# Substitutions in a minibinder against an AbiEi antitoxin domain protein

The target is an AbiEi antitoxin C-terminal domain-containing protein from Actinomycetes, and the sequence used may represent a single domain. Its binding site combines helical surfaces and loops, with hydrophobic side chains and exposed backbone among charged residues.

Target sequence: MPHARDRLLEGAFDSHGFVRRVDALREGHSPHALKQLVARGYLEKVAHGVYRVTVVPVSEYDDLHLAVLWTGVDEAALSHETALDLYGLSDVNPDRIHVTVPRRCRIRRAGADGIEVHYQDLDTRQIGWFEQIPTVTAATAIAQCIDTGTPTYLLRQALTAARETGRVTPSESADLRRRLANRDTAER

Starting binder, a helical protein of 85 residues: YSDTDVDALSKEEAIELIKILAKKHPKHFKLLIPAYVKEVKKKHGIKDDDNSMDPFTKEEAKELARNLLKFHEMLDDMEAEEENN

In silico complex, binder last:
């Protein structure tokens, strides 16, 4: 199985050292082999079904990457106020890592105190990347935050910054501003 | 090299060990060493793309050397498992 070793290591280096158990098993590693790698300190179990190759350097975004991987969902992406904060678009200060998964998903784990899961079907064009971590686009994040009640002044900051930095088109900006205005009128 | 006491090394000795280990497993160390250099340079605010370890502190060089020794052991252990199967 020389190719299985190489595939595990290549995947881990592309994912900041993280390896999903399901992917390792698919690449030909046995459950016993994974247990031995953990026992020898080459892998560390960091969440249900997620390992980290211990020799890969830690990164400042590891908690964000782990939150996405923790879901076990290929389509998972960082979202909402987490995405706004990462893009530097607003003075939001989320106390949880926001992750969005498709509506068909059912994540029943209660032990993810620092992660907030949202269920929403997204088009692939709504998913981008932040530091190799799947992250919704700025337009998507703003729309999501409008729906979840982020304060208006923070959303106005985000819209202005996103337009100035080119992260939203003029058409997207106009639509989002209208959506925010409609939200604020309905709340009255 | 698996018996080396990395904690006792100078920066220069750690860098030399890194170079020795890189030659023993060039295919796999091509992936690990640049990842470490990138993270260290990001921590120091350095934006160039070279792979020089000149900006490393002594402790950063020792940490990389320690991780390369562990990776060397990992590669050897996985290779022995494959030969026995």
């Amino acid at each position: 199985m020389p190719h299985a070793r190489d595939r595990l290591l290549e995947g881990a280096f592309d994912s900041h050292g993280f390896v999903r158990r399901v992917d390792a098993l698919r690449e030909g590693h046995s459950p016993h082999a994974l247990k031995q790698l953990v026992a020898r300190g080459y892998l560390e179990k960091v969440a249900h079904g997620v390992y980290r190759v211990t020799v890969v350097p830690v990164s400042e975004y590891d908690d964000l990457h782990l939150a996405v991987l923790w879901t076990g969902v290929d389509e998972a992406a960082l979202s909402h106020e987490t995405a706004l904060d990462l893009y530097g678009l607003s003075d939001v200060n989320p106390d949880r890592i926001h992750v969005t998964v498709p509506r068909r998903c059912r994540i029943r784990r209660a032990g993810a105190d620092g992660i907030e899961v949202h269920y929403q079907d997204l088009d692939t064009r709504q998913i981008g990347w932040f530091e190799q971590i799947p992250t919704v686009t700025a337009a998507t994040a703003i729309a999501q935050c409008i729906d979840t009640g982020t304060p208006t002044y923070l959303l106005r900051q985000a819209l202005t910054a996103a337009r100035e930095t080119g992260r939203v088109t003029p058409s997207e900006s106009a639509d989002l501003r209208r959506r925010l205005a409609n939200r604020d009128t309905a709340e009255r | 090299y698996s018996d080396t006491d990395v904690d006792a090394l100078s920066k220069e000795e750690a860098i030399e060990l890194i170079k020795i280990l890189a030659k023993k497993h060039p295919k796999h160390f091509k992936l690990l060493i640049p990842a470490y250099v990138k993270e260290v340079k990001k921590k120091h605010g350095i934006k160039d793309d070279d792979n020089s370890m000149d900006p490393f502190t002594k402790e950063e060089a020792k940490e990389l050397a320690r991780n390369l020794l562990k990776f060397h052991e990992m590669l050897d252990d996985m290779e022995a498992e494959e030969e026995n199967n």

None of these binders has been made or assayed, so all structures and outcomes are computed. Each design is built from and compared with the template, the best binder up to that point. Substitutions always refer to the binder.

## 1. Phe71Tyr/Leu75Lys

In binder helix 3, Phe71 rests against target Leu9, Phe13 and Val55, while Leu75 contacts target Arg5 and hydrogen-bonds to it through the binder backbone. Modelled with the target, the Phe71Tyr/Leu75Lys variant appears to bind far more weakly. No reliable complex emerges. A hydroxyl in a hydrophobic patch and a positive charge beside arginine are both plausible causes.

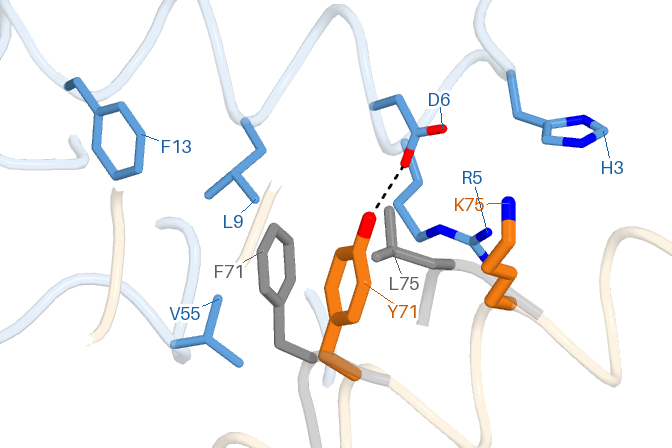
Phe71Tyr/Leu75Lys near target Arg5, Leu9, Phe13 and Val55, with old side chains gray, new ones orange and target residues blue. Each close-up shows one of several predicted models, with close polar atoms joined by dashes; the description keeps to bonds found in a majority of the models.

## 2. Tyr36Phe/Glu73Val

Tyr36, in helix 2, hydrogen-bonds to the target's Val55 backbone and touches its Pro57. Glu73, in helix 3, contacts target Tyr42. With Tyr36Phe/Glu73Val, the expected result is a large loss of binding. The variant cannot be placed with confidence. Removing the tyrosine's hydrogen-bonding hydroxyl may be responsible, although the valine could also contribute.

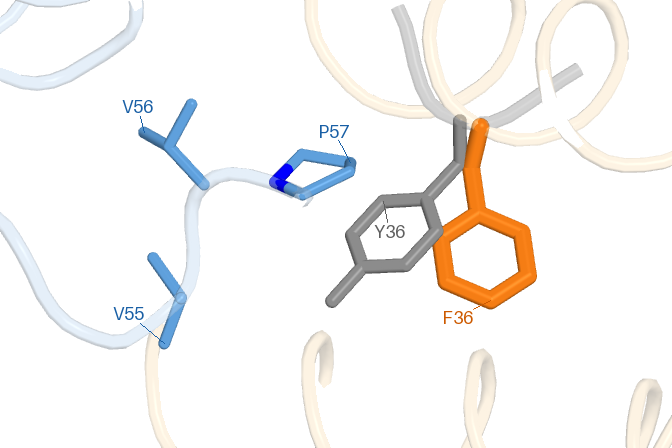
Tyr36Phe beside target Val55, Val56 and Pro57.

## 3. Leu32Arg

Leu32, in helix 2, lies against target Phe13 and Val55. Compared with the template, the Leu32Arg variant is predicted to bind far more weakly. Its binding mode is unresolved. This hydrophobic patch probably cannot accommodate a long, charged side chain.

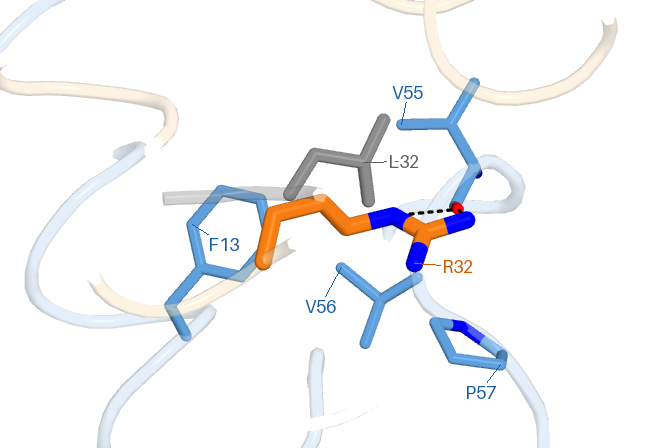
Leu32Arg with target Phe13, Val55, Val56 and Pro57.

## 4. Glu39Trp/Leu75Tyr

Glu39, in helix 2, touches target Pro57 and Ser59, and Leu75 meets target Arg5. Grafting Glu39Trp/Leu75Tyr onto the template greatly loosens its modelled grip. The new contacts cannot be assigned. Either aromatic ring may be too bulky for its position.

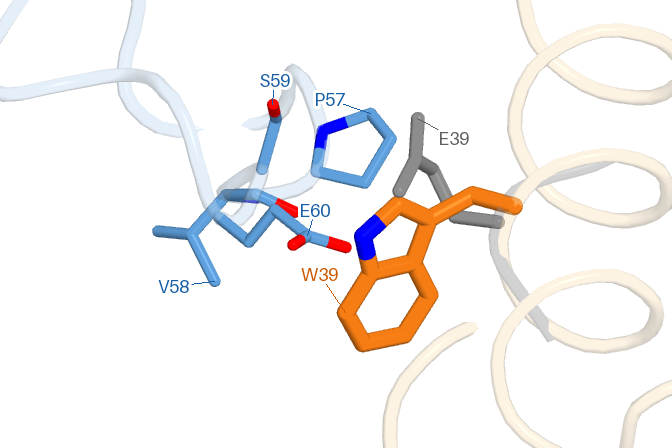
Glu39Trp, overlaid on the template's pose, near target Pro57, Val58, Ser59 and Glu60.

## 5. Leu32Tyr

This substitution puts an aromatic ring in place of the leucine that contacts target Phe13 and Val55. In the model, the Leu32Tyr variant appears to be a far weaker binder. It has no dependable pose. Since both tyrosine and arginine fare poorly, position 32 seems to need a compact, nonpolar side chain.

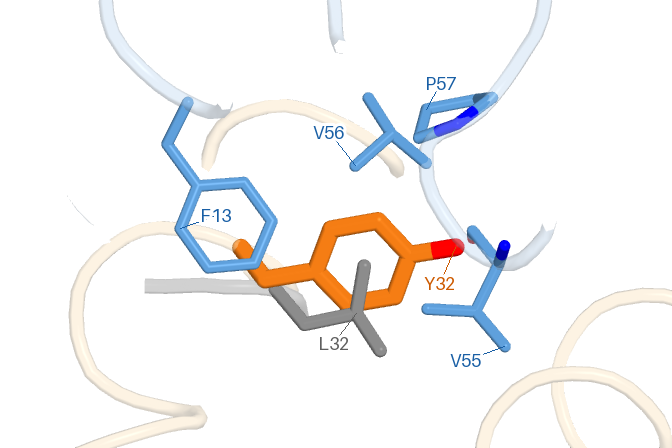
Leu32Tyr, overlaid on the template's pose, near target Phe13 and Val55.

## 6. Leu75Tyr/Met78Glu

Leu75 and Met78, a turn apart in helix 3, both touch target Arg5, and Met78 also reaches target Leu37. Were the binder to take on Leu75Tyr/Met78Glu, the predicted result would be a large loss of binding. The complex is poorly defined. Glutamate may be too polar beside the target's leucine, but Tyr75, shared with design 4, is also suspect.

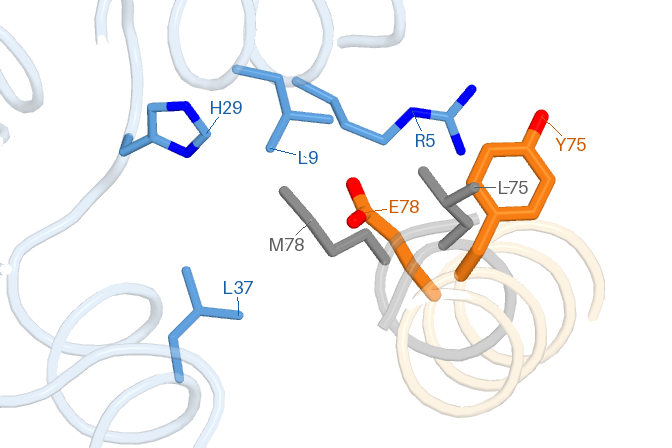
Leu75Tyr/Met78Glu, overlaid on the template's pose, with target Arg5, Leu9, His29 and Leu37.

## 7. Val6Leu

Val6 sits in a binder loop without persistent target contact. The Val6Leu variant and the template are predicted to bind about equally. Leucine does not engage the target either, which likely explains the tie. The starting binder remains the template.

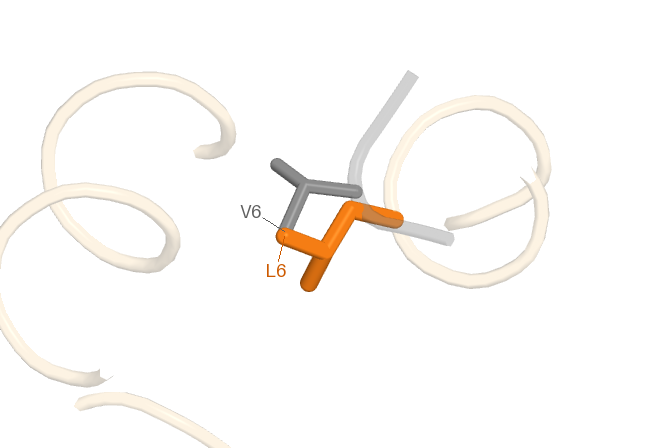
Val6Leu, with no target residue close enough to show.

## 8. Tyr36Trp/Leu68Ala

Tyr36 engages the target's Val55 backbone and Pro57, whereas Leu68, in helix 3, has no regular partner on the target. Grafting Tyr36Trp/Leu68Ala onto the template improves its computed grip, and both substitutions are carried forward.

Trp36 keeps the hydrogen bond and the proline contact, and adds packing against target Val55. Binder Leu32 shifts from target Val55 to Val56, and binder Lys27 gains a salt bridge to target Glu10. The indole plausibly helps by combining a hydrogen-bond donor with a broader ring, though its effect is not separated from that of Ala68.

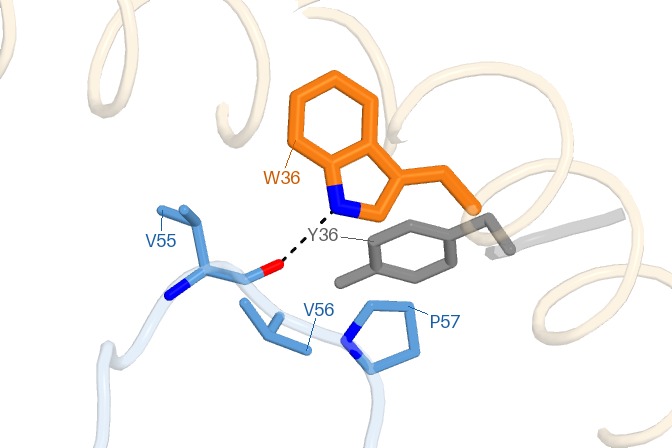
Tyr36Trp beside target Val55, Val56 and Pro57.

## 9. Leu75Gln

Here Leu75, which lies against target Arg5, changes alone. Modelled in the complex, the Leu75Gln variant appears to be a weaker binder. Gln75 touches target Leu9 instead of Arg5. Binder His28 and Met74 gain packing contacts, but hydrogen bonds are lost between His28 and target Asp6, and between binder Glu82 and the target's Arg5 backbone. Leucine may seat this end of helix 3 better than a more polar residue does.

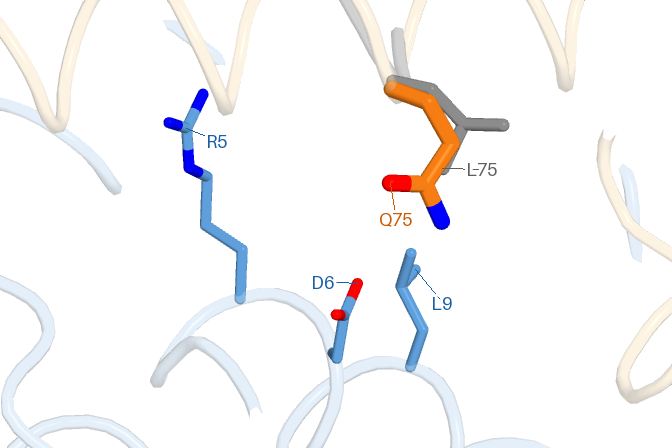
Leu75Gln with target Arg5, Asp6 and Leu9.

## 10. His44Lys/Glu81Asp

His44, in helix 2, makes no lasting target contact, and Glu81, in helix 3, only grazes target His32. With His44Lys/Glu81Asp, the predicted result is a large improvement in binding, and this design becomes the template.

Asp81 forms a salt bridge with target Arg40, while Lys44 stays off the interface. Binder Leu31 gains contact with target Leu9 and Glu10, and Leu32 moves back to target Val55. Binder Lys27 loses its salt bridge, and His28 its contact with target Leu9. The new charge pair is a plausible source of the gain, but an indirect effect of Lys44 cannot be excluded.

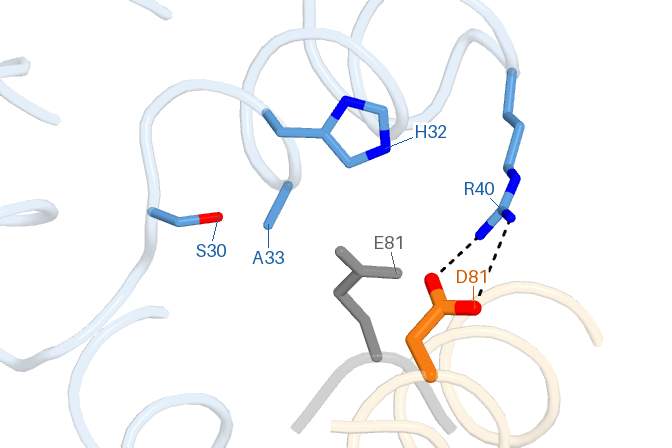
Glu81Asp with target Ser30, His32, Ala33 and Arg40.

## 11. His28Arg/Met78Phe

His28, in helix 2, hydrogen-bonds to target Asp6, and Met78 rests on target Arg5 and Leu37. Against the template, the His28Arg/Met78Phe variant is computed to bind far more weakly. No trustworthy pose is found. Arginine may be too long despite its complementary charge, or rigid phenylalanine may not fit where flexible methionine does.

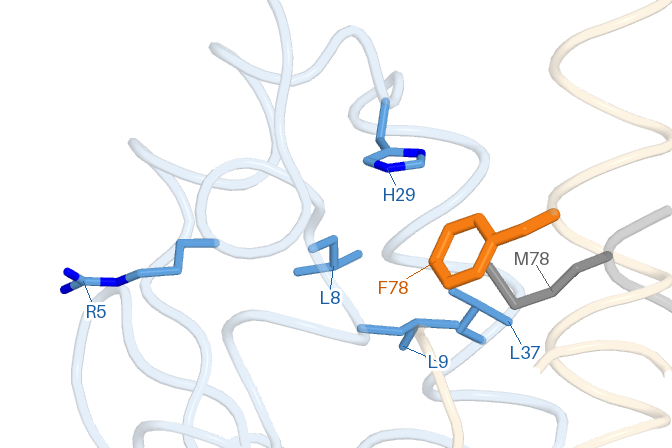
Met78Phe among target Arg5, Leu8, Leu9, His29 and Leu37.

## 12. Phe71Lys/Met74Val

Phe71 covers target Leu9, Phe13 and Val55, and its helix 3 neighbour Met74 contacts target Tyr42 and Val53. Introducing Phe71Lys/Met74Val greatly loosens the template's predicted grip. The resulting interface is uncertain. Lysine brings charge to a nonpolar surface, and valine is shorter and less suited to helices than methionine, so both may cost binding.

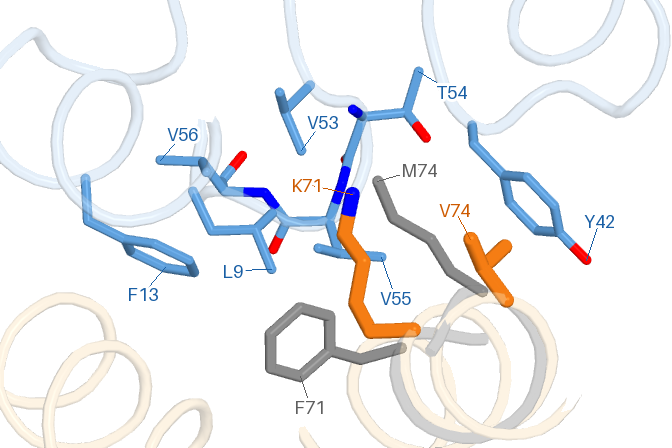
Phe71Lys/Met74Val, overlaid on the template's pose, with target Leu9, Phe13, Tyr42, Val53 and Val55.

## 13. Pro34Asp

Pro34 lies within helix 2 and has no stable contact with the target. In the modelled complex, the Pro34Asp variant appears to be a stronger binder, and it becomes the template. Asp34 also lacks a target partner, and binder Leu31 loses contact with target Leu9, so the contacts do not explain the gain. Replacing proline may stabilize the helix by restoring a backbone hydrogen-bond donor.

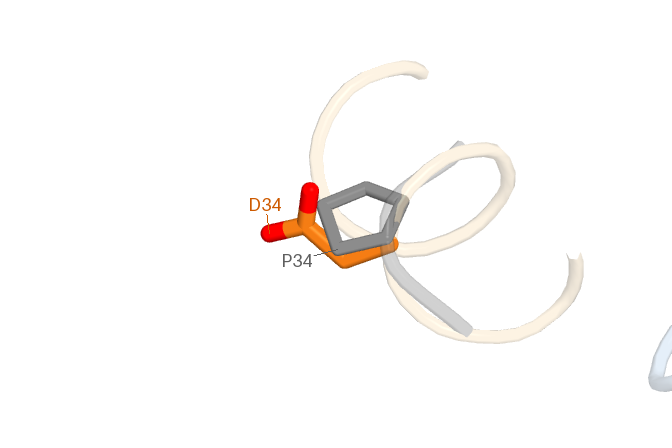
Pro34Asp, with no target residue close enough to show.

## 14. Lys23Gln

Lys23, in helix 1, does not consistently touch the target. Were the binder to take on Lys23Gln, essentially no change in binding would be expected. Gln23 is likewise off the interface, suggesting that this charge matters little. The template is retained.

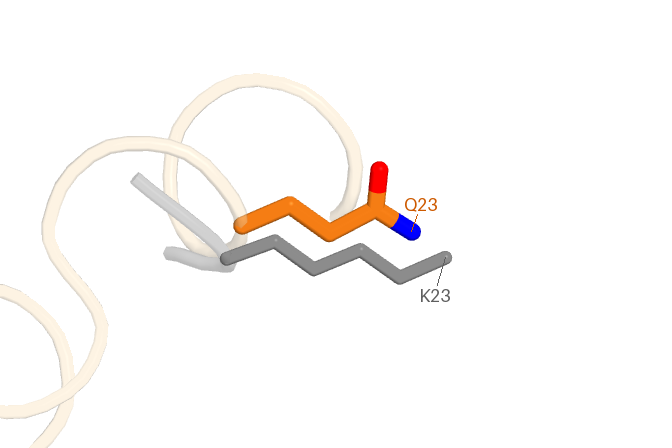
Lys23Gln, with no target residue near enough to draw.

## 15. His28Asn/Asp81Glu

In this template, His28 hydrogen-bonds to target Asp6 and touches target Leu9, while Asp81 pairs with target Arg40. The His28Asn/Asp81Glu variant is predicted to bind about as well as the template, which stays in place.

Asn28 keeps the hydrogen bond without the leucine contact, Glu81 keeps the salt bridge, and binder Asp77 also pairs with target Arg40. Preserved polar interactions probably account for the tie, which also cautions against crediting design 10 to aspartate's shorter length alone.

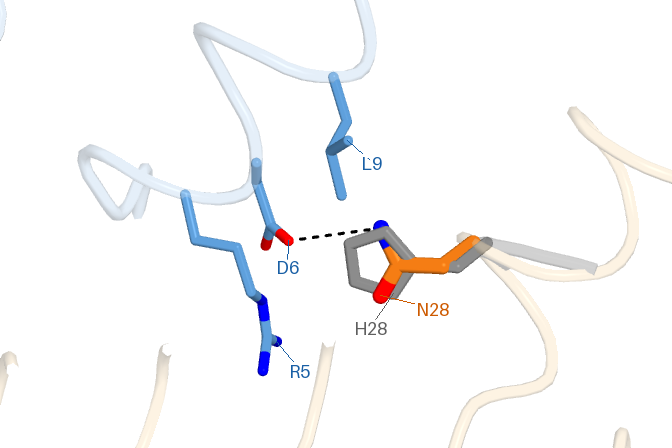
His28Asn with target Arg5, Asp6 and Leu9.

## 16. Trp36Arg/Glu79Asp

Trp36 engages the target's Val55 backbone and Pro57, and Glu79, in helix 3, forms a salt bridge with target Arg5. Grafting Trp36Arg/Glu79Asp onto the template greatly loosens its computed grip.

Asp79 retains the salt bridge, whereas Arg36 keeps only the proline contact. Binder Asn67 gains a hydrogen bond to the target's Val55 backbone, but Leu32 loses that valine, and binder Glu39 loses target Pro57 and Ser59. Disruption along this target loop points to Arg36 as the likelier cause.

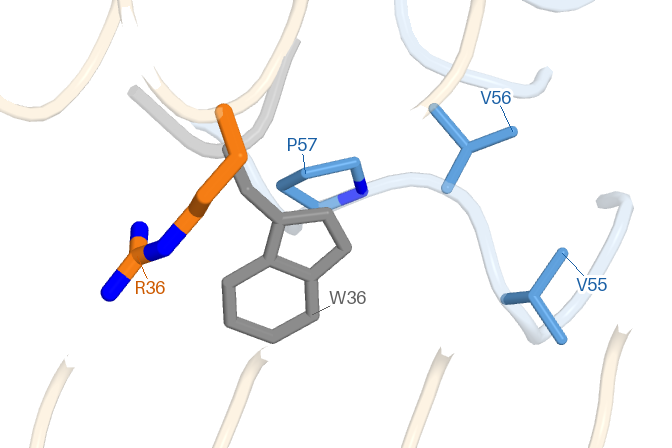
Trp36Arg beside target Val55, Val56 and Pro57.

## 17. Phe71Arg/Met74Ile

Phe71 still contacts target Leu9, Phe13 and Val55, and Met74 contacts target Tyr42 and Val53. When modelled, the Phe71Arg/Met74Ile variant appears to bind far more weakly. It cannot be positioned reliably. As in design 12, charge at position 71 accompanies a β-branched residue at 74, and either could disturb hydrophobic packing.

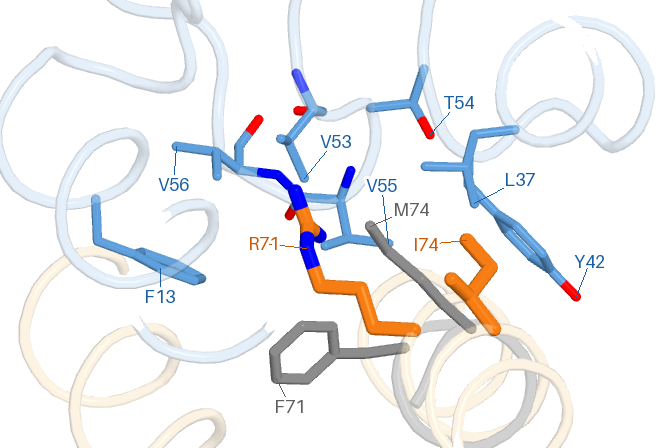
Phe71Arg/Met74Ile, overlaid on the template's pose, with target Phe13, Tyr42, Val53 and Val55.

## What the predictions favor

Design 13 is the best overall and is predicted to bind far better than the starting binder. It carries Pro34Asp/Tyr36Trp/His44Lys/Leu68Ala/Glu81Asp.

Final sequence: YSDTDVDALSKEEAIELIKILAKKHPKHFKLLIDAWVKEVKKKKGIKDDDNSMDPFTKEEAKELARNALKFHEMLDDMEADEENN

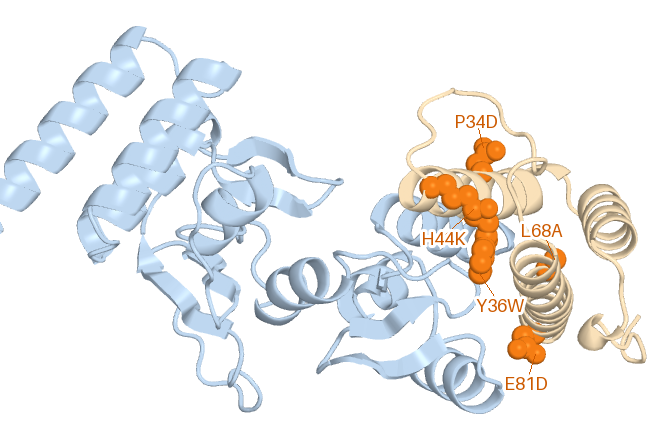
The final complex, with the target pale blue, the binder pale orange and side chains that differ from the start as orange spheres.

The predictions favor a nonpolar centre, with binder Leu31, Leu32, Ala35 and Phe71 gathered around target Phe13, and Leu32 and Phe71 also covering target Val55. Flexible methionines at binder positions 74 and 78 extend this surface to target Tyr42, Val53 and Leu37. Position 36 appears best served by an aromatic hydrogen-bond donor directed at the target's Val55 backbone.

Around this centre, the favored residues are polar: histidine or asparagine at binder position 28 for target Asp6, and acids at 79 and 81 for target Arg5 and Arg40, respectively. Binder Lys70 and Asp77 add hydrogen bonds but are never varied. Off the interface, aspartate is preferred to proline at position 34.

The clearest changes to avoid are arginine or tyrosine at binder position 32 and glutamine at 75, each examined alone. Predicted binding also falls in designs that make position 71 more polar, replace either interface methionine, put tryptophan at 39 or lose the hydrogen bond from 36, although that evidence comes only from paired substitutions.